# Side-chain changes in a nanobody against OBP17

The target is odorant binding protein OBP17 from Cecidomyiini.

Target sequence: MNGMKGLLIFAVLLNCFNGIYSSLSVEELTQMMTSFRVQCQAQTGASDDLIDGINVGQFPRDQNLMCYINCLLTMMRMIRKGKFNSELAVKNINMFLPEFMREEWLRGVAACKDHGEDIVDQCERIYSKIECFSRNNEHFIFP

Starting nanobody, numbered sequentially along the chain: EVQLVESGGGLVQAGGSLRLSCVASGIDISDDFMAWYRQPPGNERDWVATIVLGVTFYADSVKGRFTVSRDNAKNTLYLQMNSLEPEDTATYYCWDFEADIWGQGTLVTVSS

Computed backbone of the complex, before any changes:
């Protein structure tokens, strides 16, 4: 599996199911997701194999992968001042995802928003939330 | 009250330049996810440019000609439009993701 598979699947879903209710264009979303992945991989050193593994339920405790996820959520403005912001995560879901995926993803945020708050390391804390989210979402896909 | 107010639109000859401003009140737009959109007459609203955390993105149709920037001290988002073409004629809107608000728009008309 090449390192662009998760991003490609995400882009295809946006093209096929991005409805009239989205404020963001498919062109804008594709440019942003591509840039965020490249920047966060360069910043953290996370490999394509590790990132793509998330989409098949693989969550090893690799520091590079954990910090990649933290970087990505910060770029998407789900993290403000080092803290996860569930309200902004909800806004992201409503803007980025096709309508048929939104209810399940929103339930996942509600279930996992407070997960791991006692974890000191920010990358590990965010990673534990995303792992929780992946277990509470049957249609989980991560760019 | 949270508001975005665009200004700087007008009539310009092809090849000319304009600088649009979007002044925010009631919110601090520093580092916010903000975008410019435009709506050509009789057409749908099109994405133009986005800025988030100092990183900028552009629609292919404006890349190299338009520049989005932000002045945090003035709480203002800018769109510098160079080498304007008649196809750039539209009402231009700014938008803030976090507040989920739009400005009222400013009309840009580019004549040949």
């Amino acid at each position: 599996m090449n390192g662009m598979k998760g991003l490609l699947i995400f882009a295809v879903l946006l093209n096929c199911f991005n409805g009239i209710y989205s404020s963001l264009s498919v062109e804008e979303l594709t440019q942003m997701m591509t840039s965020f992945r490249v920047q966060c991989q360069a910043q953290t050193g996370a490999s394509d194999d590790l990132i793509d593994g998330i989409n098949v339920g693989q969550f090893p405790r690799d520091q590079n992968l954990m910090c990649y996820i933290n970087c990505l959520l910060t770029m998407m403005r789900m993290i403000r001042k080092g803290k996860f912001n569930s309200e902004l995560a909800v806004k992201n879901i409503n803007m980025f995802l096709p309508e048929f995926m939104r209810e399940e993803w929103l339930r996942g945020v509600a279930a996992c928003k407070d997960h791991g708050e006692d974890i000191v390391d920010q990358c590990e804390r965010i990673y534990s939330k995303i792992e929780c989210f992946s277990r509470n979402n049957e249609h989980f896909i991560f760019p | 009250e949270v508001q975005l107010v665009e200004s700087g639109g007008g009539l310009v000859q092809a090849g000319g330049s304009l600088r649009l401003s979007c002044v925010a009140s009631g919110i601090d737009i520093s580092d916010d996810f903000m975008a410019w959109y435009r709506q050509p007459p009789g057409n749908e609203r099109d994405w133009v440019a986005t800025i988030v955390l100092g990183v900028t993105f552009y629609a292919d149709s404006v890349k190299g000609r338009f520049t989005v920037s932000r002045d945090n001290a003035k709480n203002t988002l800018y769109l510098q439009m160079n080498s304007l073409e008649p196809e750039d004629t539209a009402t231009y809107y700014c938008w803030d993701f976090e507040a989920d608000i739009w400005g009222q728009g400013t009309l840009v008309t580019v004549s040949s």

Every structure and outcome here comes from a computer prediction, not from an experiment.

## The CDR1 edge and the nonpolar contacts

The first variant carried D32L in CDR1, and predicted binding was weaker than for the parent, the best design so far. The binder's D32 had only grazed target R80, yet with leucine the nanobody could not be placed reliably. A negative charge may be useful near that arginine even without close contact.

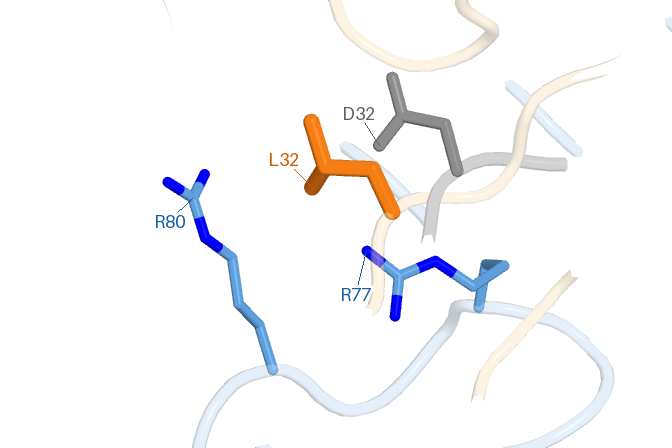
D32L near target R77 and R80, with the old side chain in gray, the new one in orange and target residues in blue. Each close-up shows one of several predicted models, with close polar atoms joined by dashes; only those that persist from model to model count as bonds in the text.

With L53W/D100E, the modelled interface deteriorated sharply. L53 in CDR2 had packed against target T74 and M75, while D100 in CDR3 had only brushed target K91 and M95. No dependable pose emerged. Tryptophan may have been too bulky for the leucine's site, although the longer acid could also have contributed.

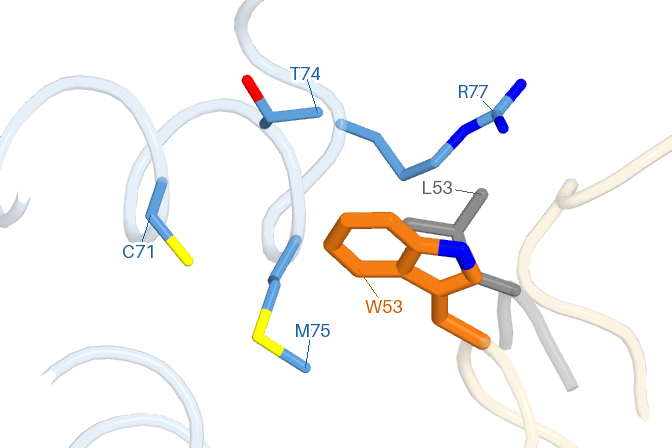
L53W with target C71, T74, M75 and R77.

V55Y/W95L reduced predicted binding. V55 in CDR2 had sat at the fringe of target S35 and Q39, and the binder's W95 in CDR3 had rested on target L24 and M95. The variant's placement was uncertain. Crowding by the tyrosine and the loss of tryptophan's broad surface were both plausible causes.

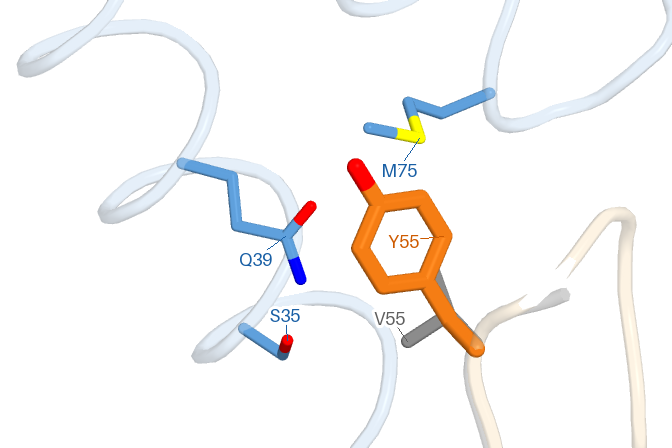
V55Y overlaid on the parent's pose, with target S35, Q39 and M75.

Predicted binding was much weaker with F33S/F57Y. F33 in CDR1 had packed on target M32, R77 and F96, and F57 in CDR2 had covered target Q31, M32, S35 and F36. The model found no convincing arrangement for the variant. Stripping the ring from position 33 seemed the more drastic change, but the hydroxyl added at 57 was not tested separately.

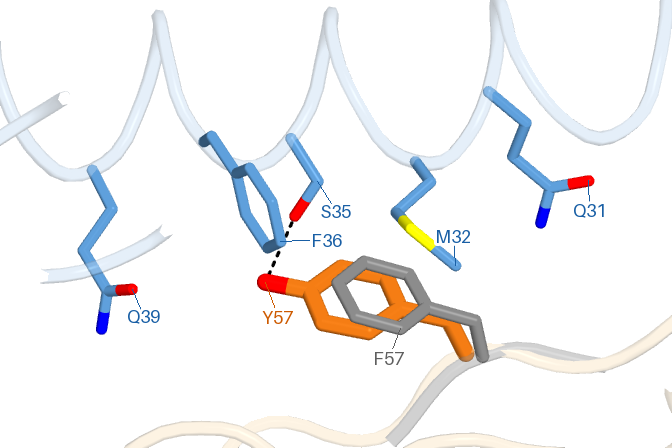
F57Y with target Q31, M32, S35, F36 and Q39.

A35Y/F97L was expected to hurt considerably. The binder's A35 in CDR1 had made no lasting contact with the target, whereas F97 in CDR3 had lain against target K91, N92 and M95. The complex no longer had a well-defined pose. Leucine may have been a poor substitute for the flat ring, or tyrosine may have found no room where alanine had been.

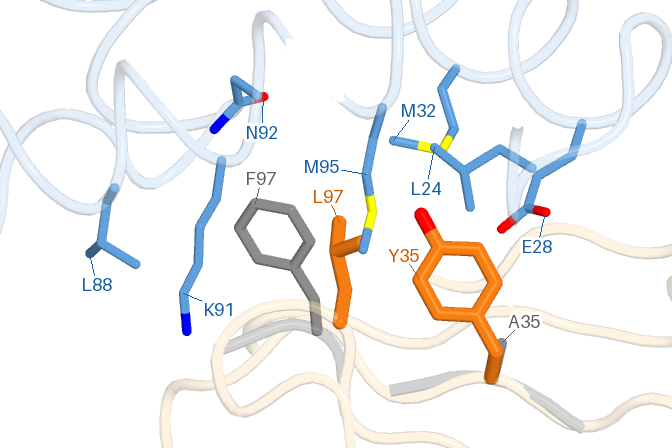
A35Y/F97L overlaid on the parent's pose, with target L24, E28, M32, L88, K91, N92 and M95.

On its own, F97R weakened predicted binding. The ring's packing on target K91, N92 and M95 gave way to an unresolved placement. Arginine brought a positive charge toward a lysine and a nonpolar methionine, a surface that probably suited phenylalanine better.

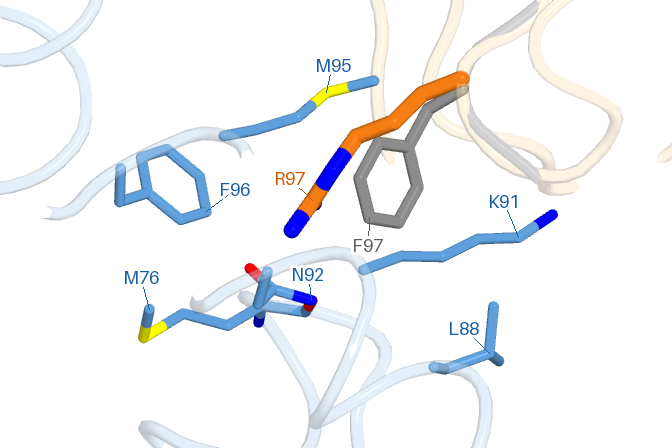
F97R overlaid on the parent's pose, with target M76, L88, K91, N92, M95 and F96.

## Polar groups in CDR2 and CDR1

Y58F in CDR2 left predicted binding essentially unchanged, and the starting design remained the parent. Both tyrosine and phenylalanine made a backbone hydrogen bond with target Q31. That bond did not need the side-chain hydroxyl, which likely explained why removing it mattered so little.

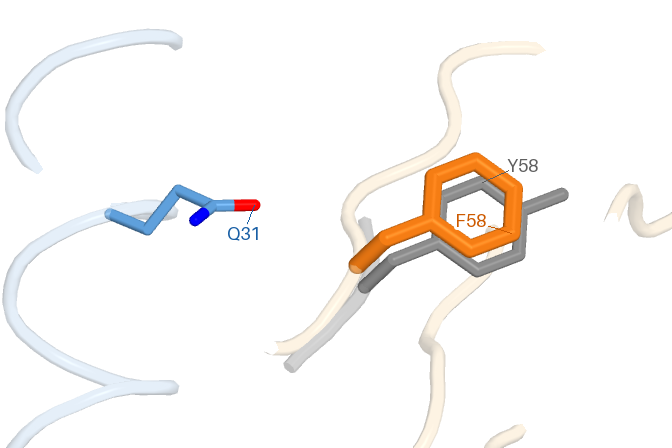
Y58F beside target Q31.

The charge reversal D32K was expected to hurt. Where the binder's aspartate had lightly touched target R80, lysine left the model unsure of the pose. Repulsion was possible, but neutral leucine had also been unfavorable here, so loss of the aspartate itself was the simpler explanation for both results.

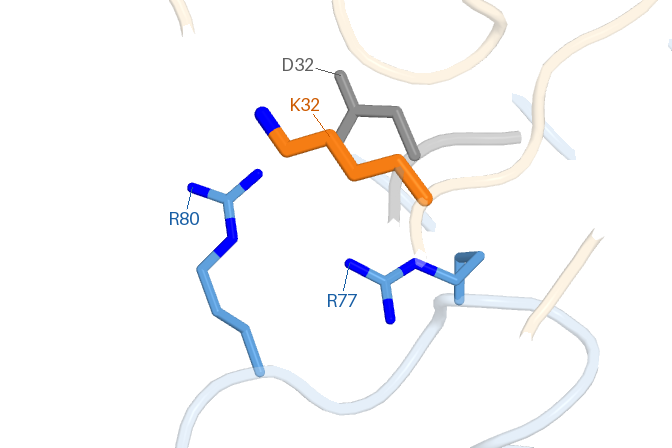
D32K near target R77 and R80.

With F57N, the modelled interface improved. The binder's ring had spread across target Q31, M32, S35 and F36, whereas the smaller asparagine formed a hydrogen bond with S35. Nearby, the binder's V55 now packed on target F36, Q39 and M75, although framework Y37 lost its hydrogen bond to target E28. The amide apparently suited the serine, and shedding bulk may have let CDR2 settle closer. This variant became the parent.

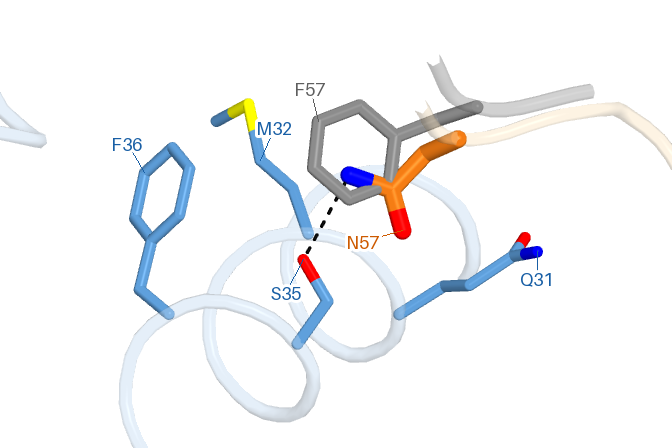
F57N with target Q31, M32, S35 and F36.

## CDR3 and the basic patch

Adding V55P/F97G greatly reduced predicted binding. In the new parent, V55 had packed on target F36, Q39 and M75, and F97 on target K91, N92, M95 and F96. No trustworthy pose remained. Glycine removed the ring entirely and proline constrained the CDR2 backbone, so either could have been responsible.

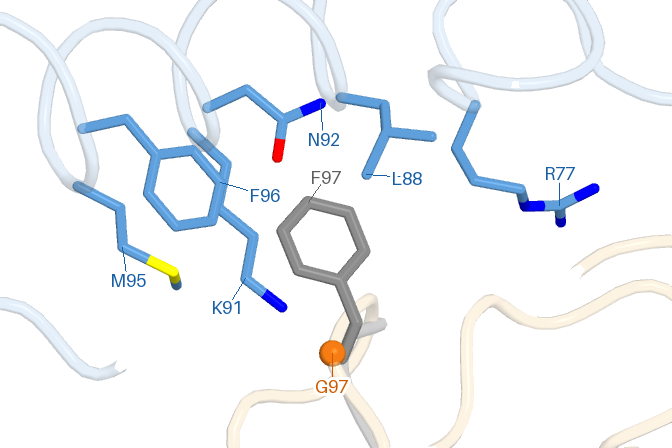
F97G with target R77, L88, K91, N92, M95 and F96.

Predicted binding was much stronger with E98D/A99N in CDR3. E98 had formed salt bridges with target R77 and R80, packed on target L88 and made a backbone hydrogen bond with target K91. The shorter D98 kept only the salt bridges, while N99, like the alanine before it, just skimmed K91.

Contacts also shifted elsewhere. The binder's D31 and W47 gained backbone hydrogen bonds with target R77 and S23, respectively, and its F33 gained steadier packing on R77 while leaving target F96. The binder's Y37 and Y58 lost their hydrogen bonds with target S23 and Q31. A shorter acid may have drawn the nanobody into a better fit against the arginines, but neither change was tested alone. Both were carried forward with F57N in the new parent.

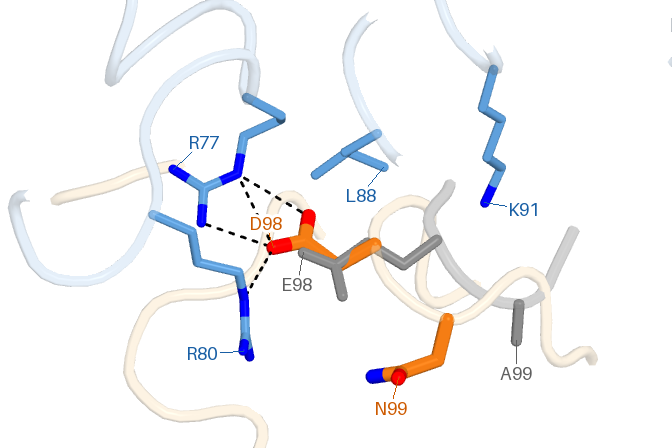
E98D/A99N with target R77, R80, L88 and K91.

D98Q caused a large drop in predicted binding. The binder's aspartate had paired with target R77 and R80, and with glutamine the pose became unreliable. An amide can form hydrogen bonds but not salt bridges. Since the similarly sized glutamate had engaged these arginines, the missing charge was a likelier cause than the added length.

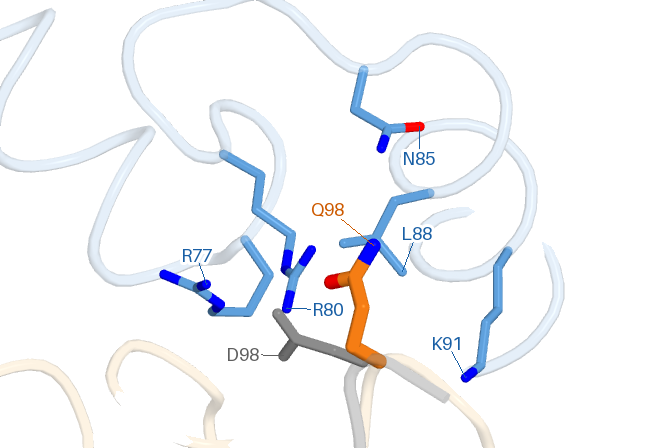
D98Q overlaid on the parent's pose, with target R77, R80, N85, L88 and K91.

## Packing and charge across the three loops

The modelled interface deteriorated with T50I in CDR2. Threonine and isoleucine both packed on target M32. The binder's D98 gained packing against target R80, while framework W47 lost its contact with M32. The larger side chain may have nudged W47 away, though these small shifts did not clearly explain the result.

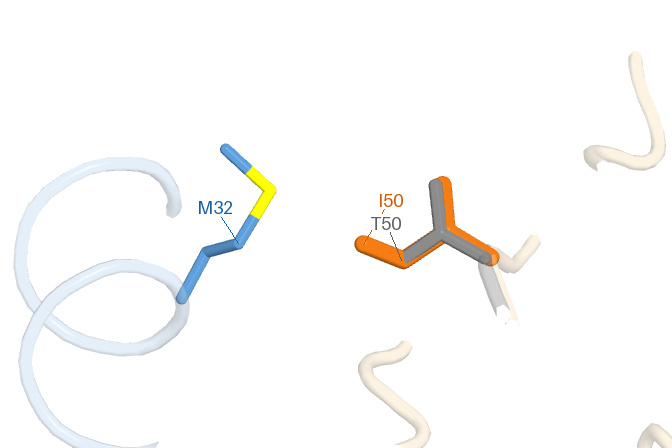
T50I beside target M32.

F97I was expected to hurt badly. In this parent, F97 had packed on target R77, N92 and F96 and made a backbone hydrogen bond with target K91. With isoleucine, the model could not settle on a pose. Because the replacement was still hydrophobic, the result suggested that the site needed the ring's shape and reach, consistent with the earlier variants at position 97.

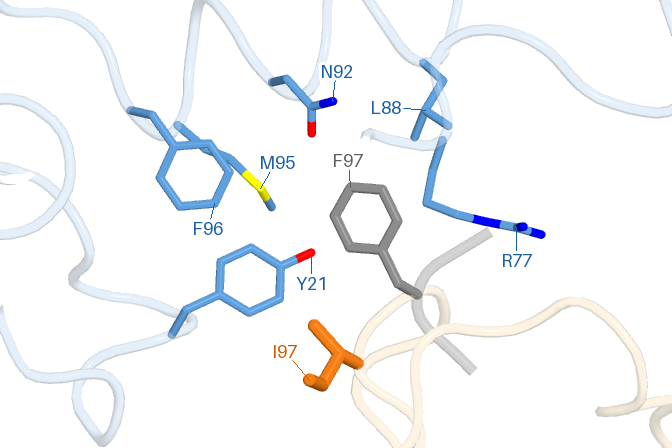
F97I with target Y21, R77, L88, N92, M95 and F96.

A59R/D98M made predicted binding far weaker. A59 in CDR2 had been in marginal contact with target E28, and D98 had held the salt bridges to target R77 and R80. The variant had no clear binding position. Methionine, like glutamine, removed the negative charge, which could have been enough to explain the loss. The effect of the arginine remained unknown.

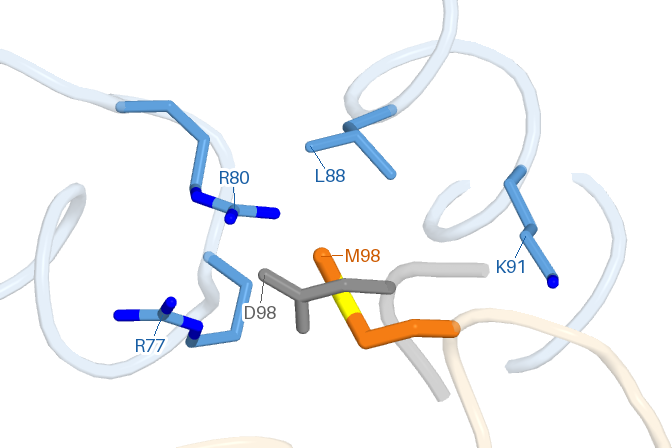
D98M with target R77, R80, L88 and K91.

With F33W/L53Q, predicted binding was reduced. The binder's F33 had packed on target R77, and tryptophan extended that contact to target M32, M76 and F96. At position 53, glutamine touched target M75, as leucine had. The binder's Y58 regained its backbone hydrogen bond with target Q31. However, its V52 lost packing on target R77, its V55 lost packing on target S35, and its D60 lost a backbone hydrogen bond with target E28. The larger ring may have shifted CDR2, or a polar amide may have suited the methionine less well. Either way, broader contact at one position did not improve the whole modelled interface.

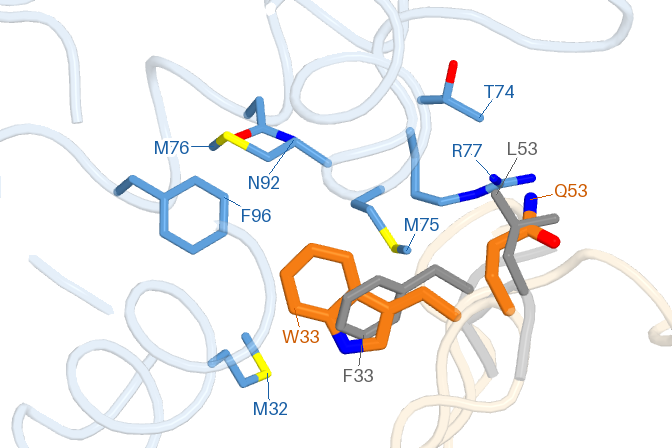
F33W/L53Q with target M32, T74, M75, M76, R77, N92 and F96.

## The assembled interface

The best design overall carried F57N/E98D/A99N. Its predicted binding was much stronger than that of the starting nanobody, although confidence in the modelled interface was only moderate.

Final sequence: EVQLVESGGGLVQAGGSLRLSCVASGIDISDDFMAWYRQPPGNERDWVATIVLGVTNYADSVKGRFTVSRDNAKNTLYLQMNSLEPEDTATYYCWDFDNDIWGQGTLVTVSS

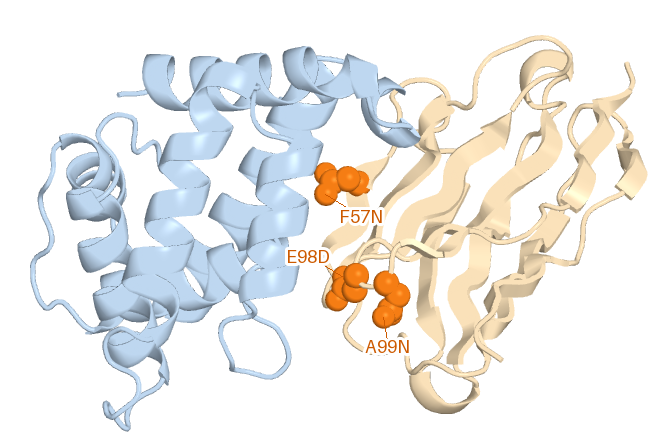
The final complex, with the target in pale blue, the nanobody in pale orange and the side chains that differ from the start as orange spheres.

The predictions favored acidic binder residues facing the target's basic loop. In the final model, D98 formed salt bridges with target R77 and R80, D32 with R80, and D31 with target K81. Aspartate at 98, introduced together with asparagine at 99, gave the best result. Next to it, the predictions favored phenylalanine at binder position 97, lying against target R77, N92 and F96.

In CDR2, they favored a small polar side chain, N57, facing target S35. The binder's V52, L53 and V55 supplied compact nonpolar packing around target F36 and M75, and threonine was preferred to isoleucine at position 50, beside target M32. The binder's F33 rested on target R77 and framework W47 on target L24, E28 and M32, while the hydroxyl of Y58 appeared dispensable.

The predictions argued most clearly against removing the negative charge at binder position 32 or 98 and against replacing the ring at 97. Added bulk at binder positions 33, 35, 53 and 55 also called for caution, though it was only ever tested alongside another change.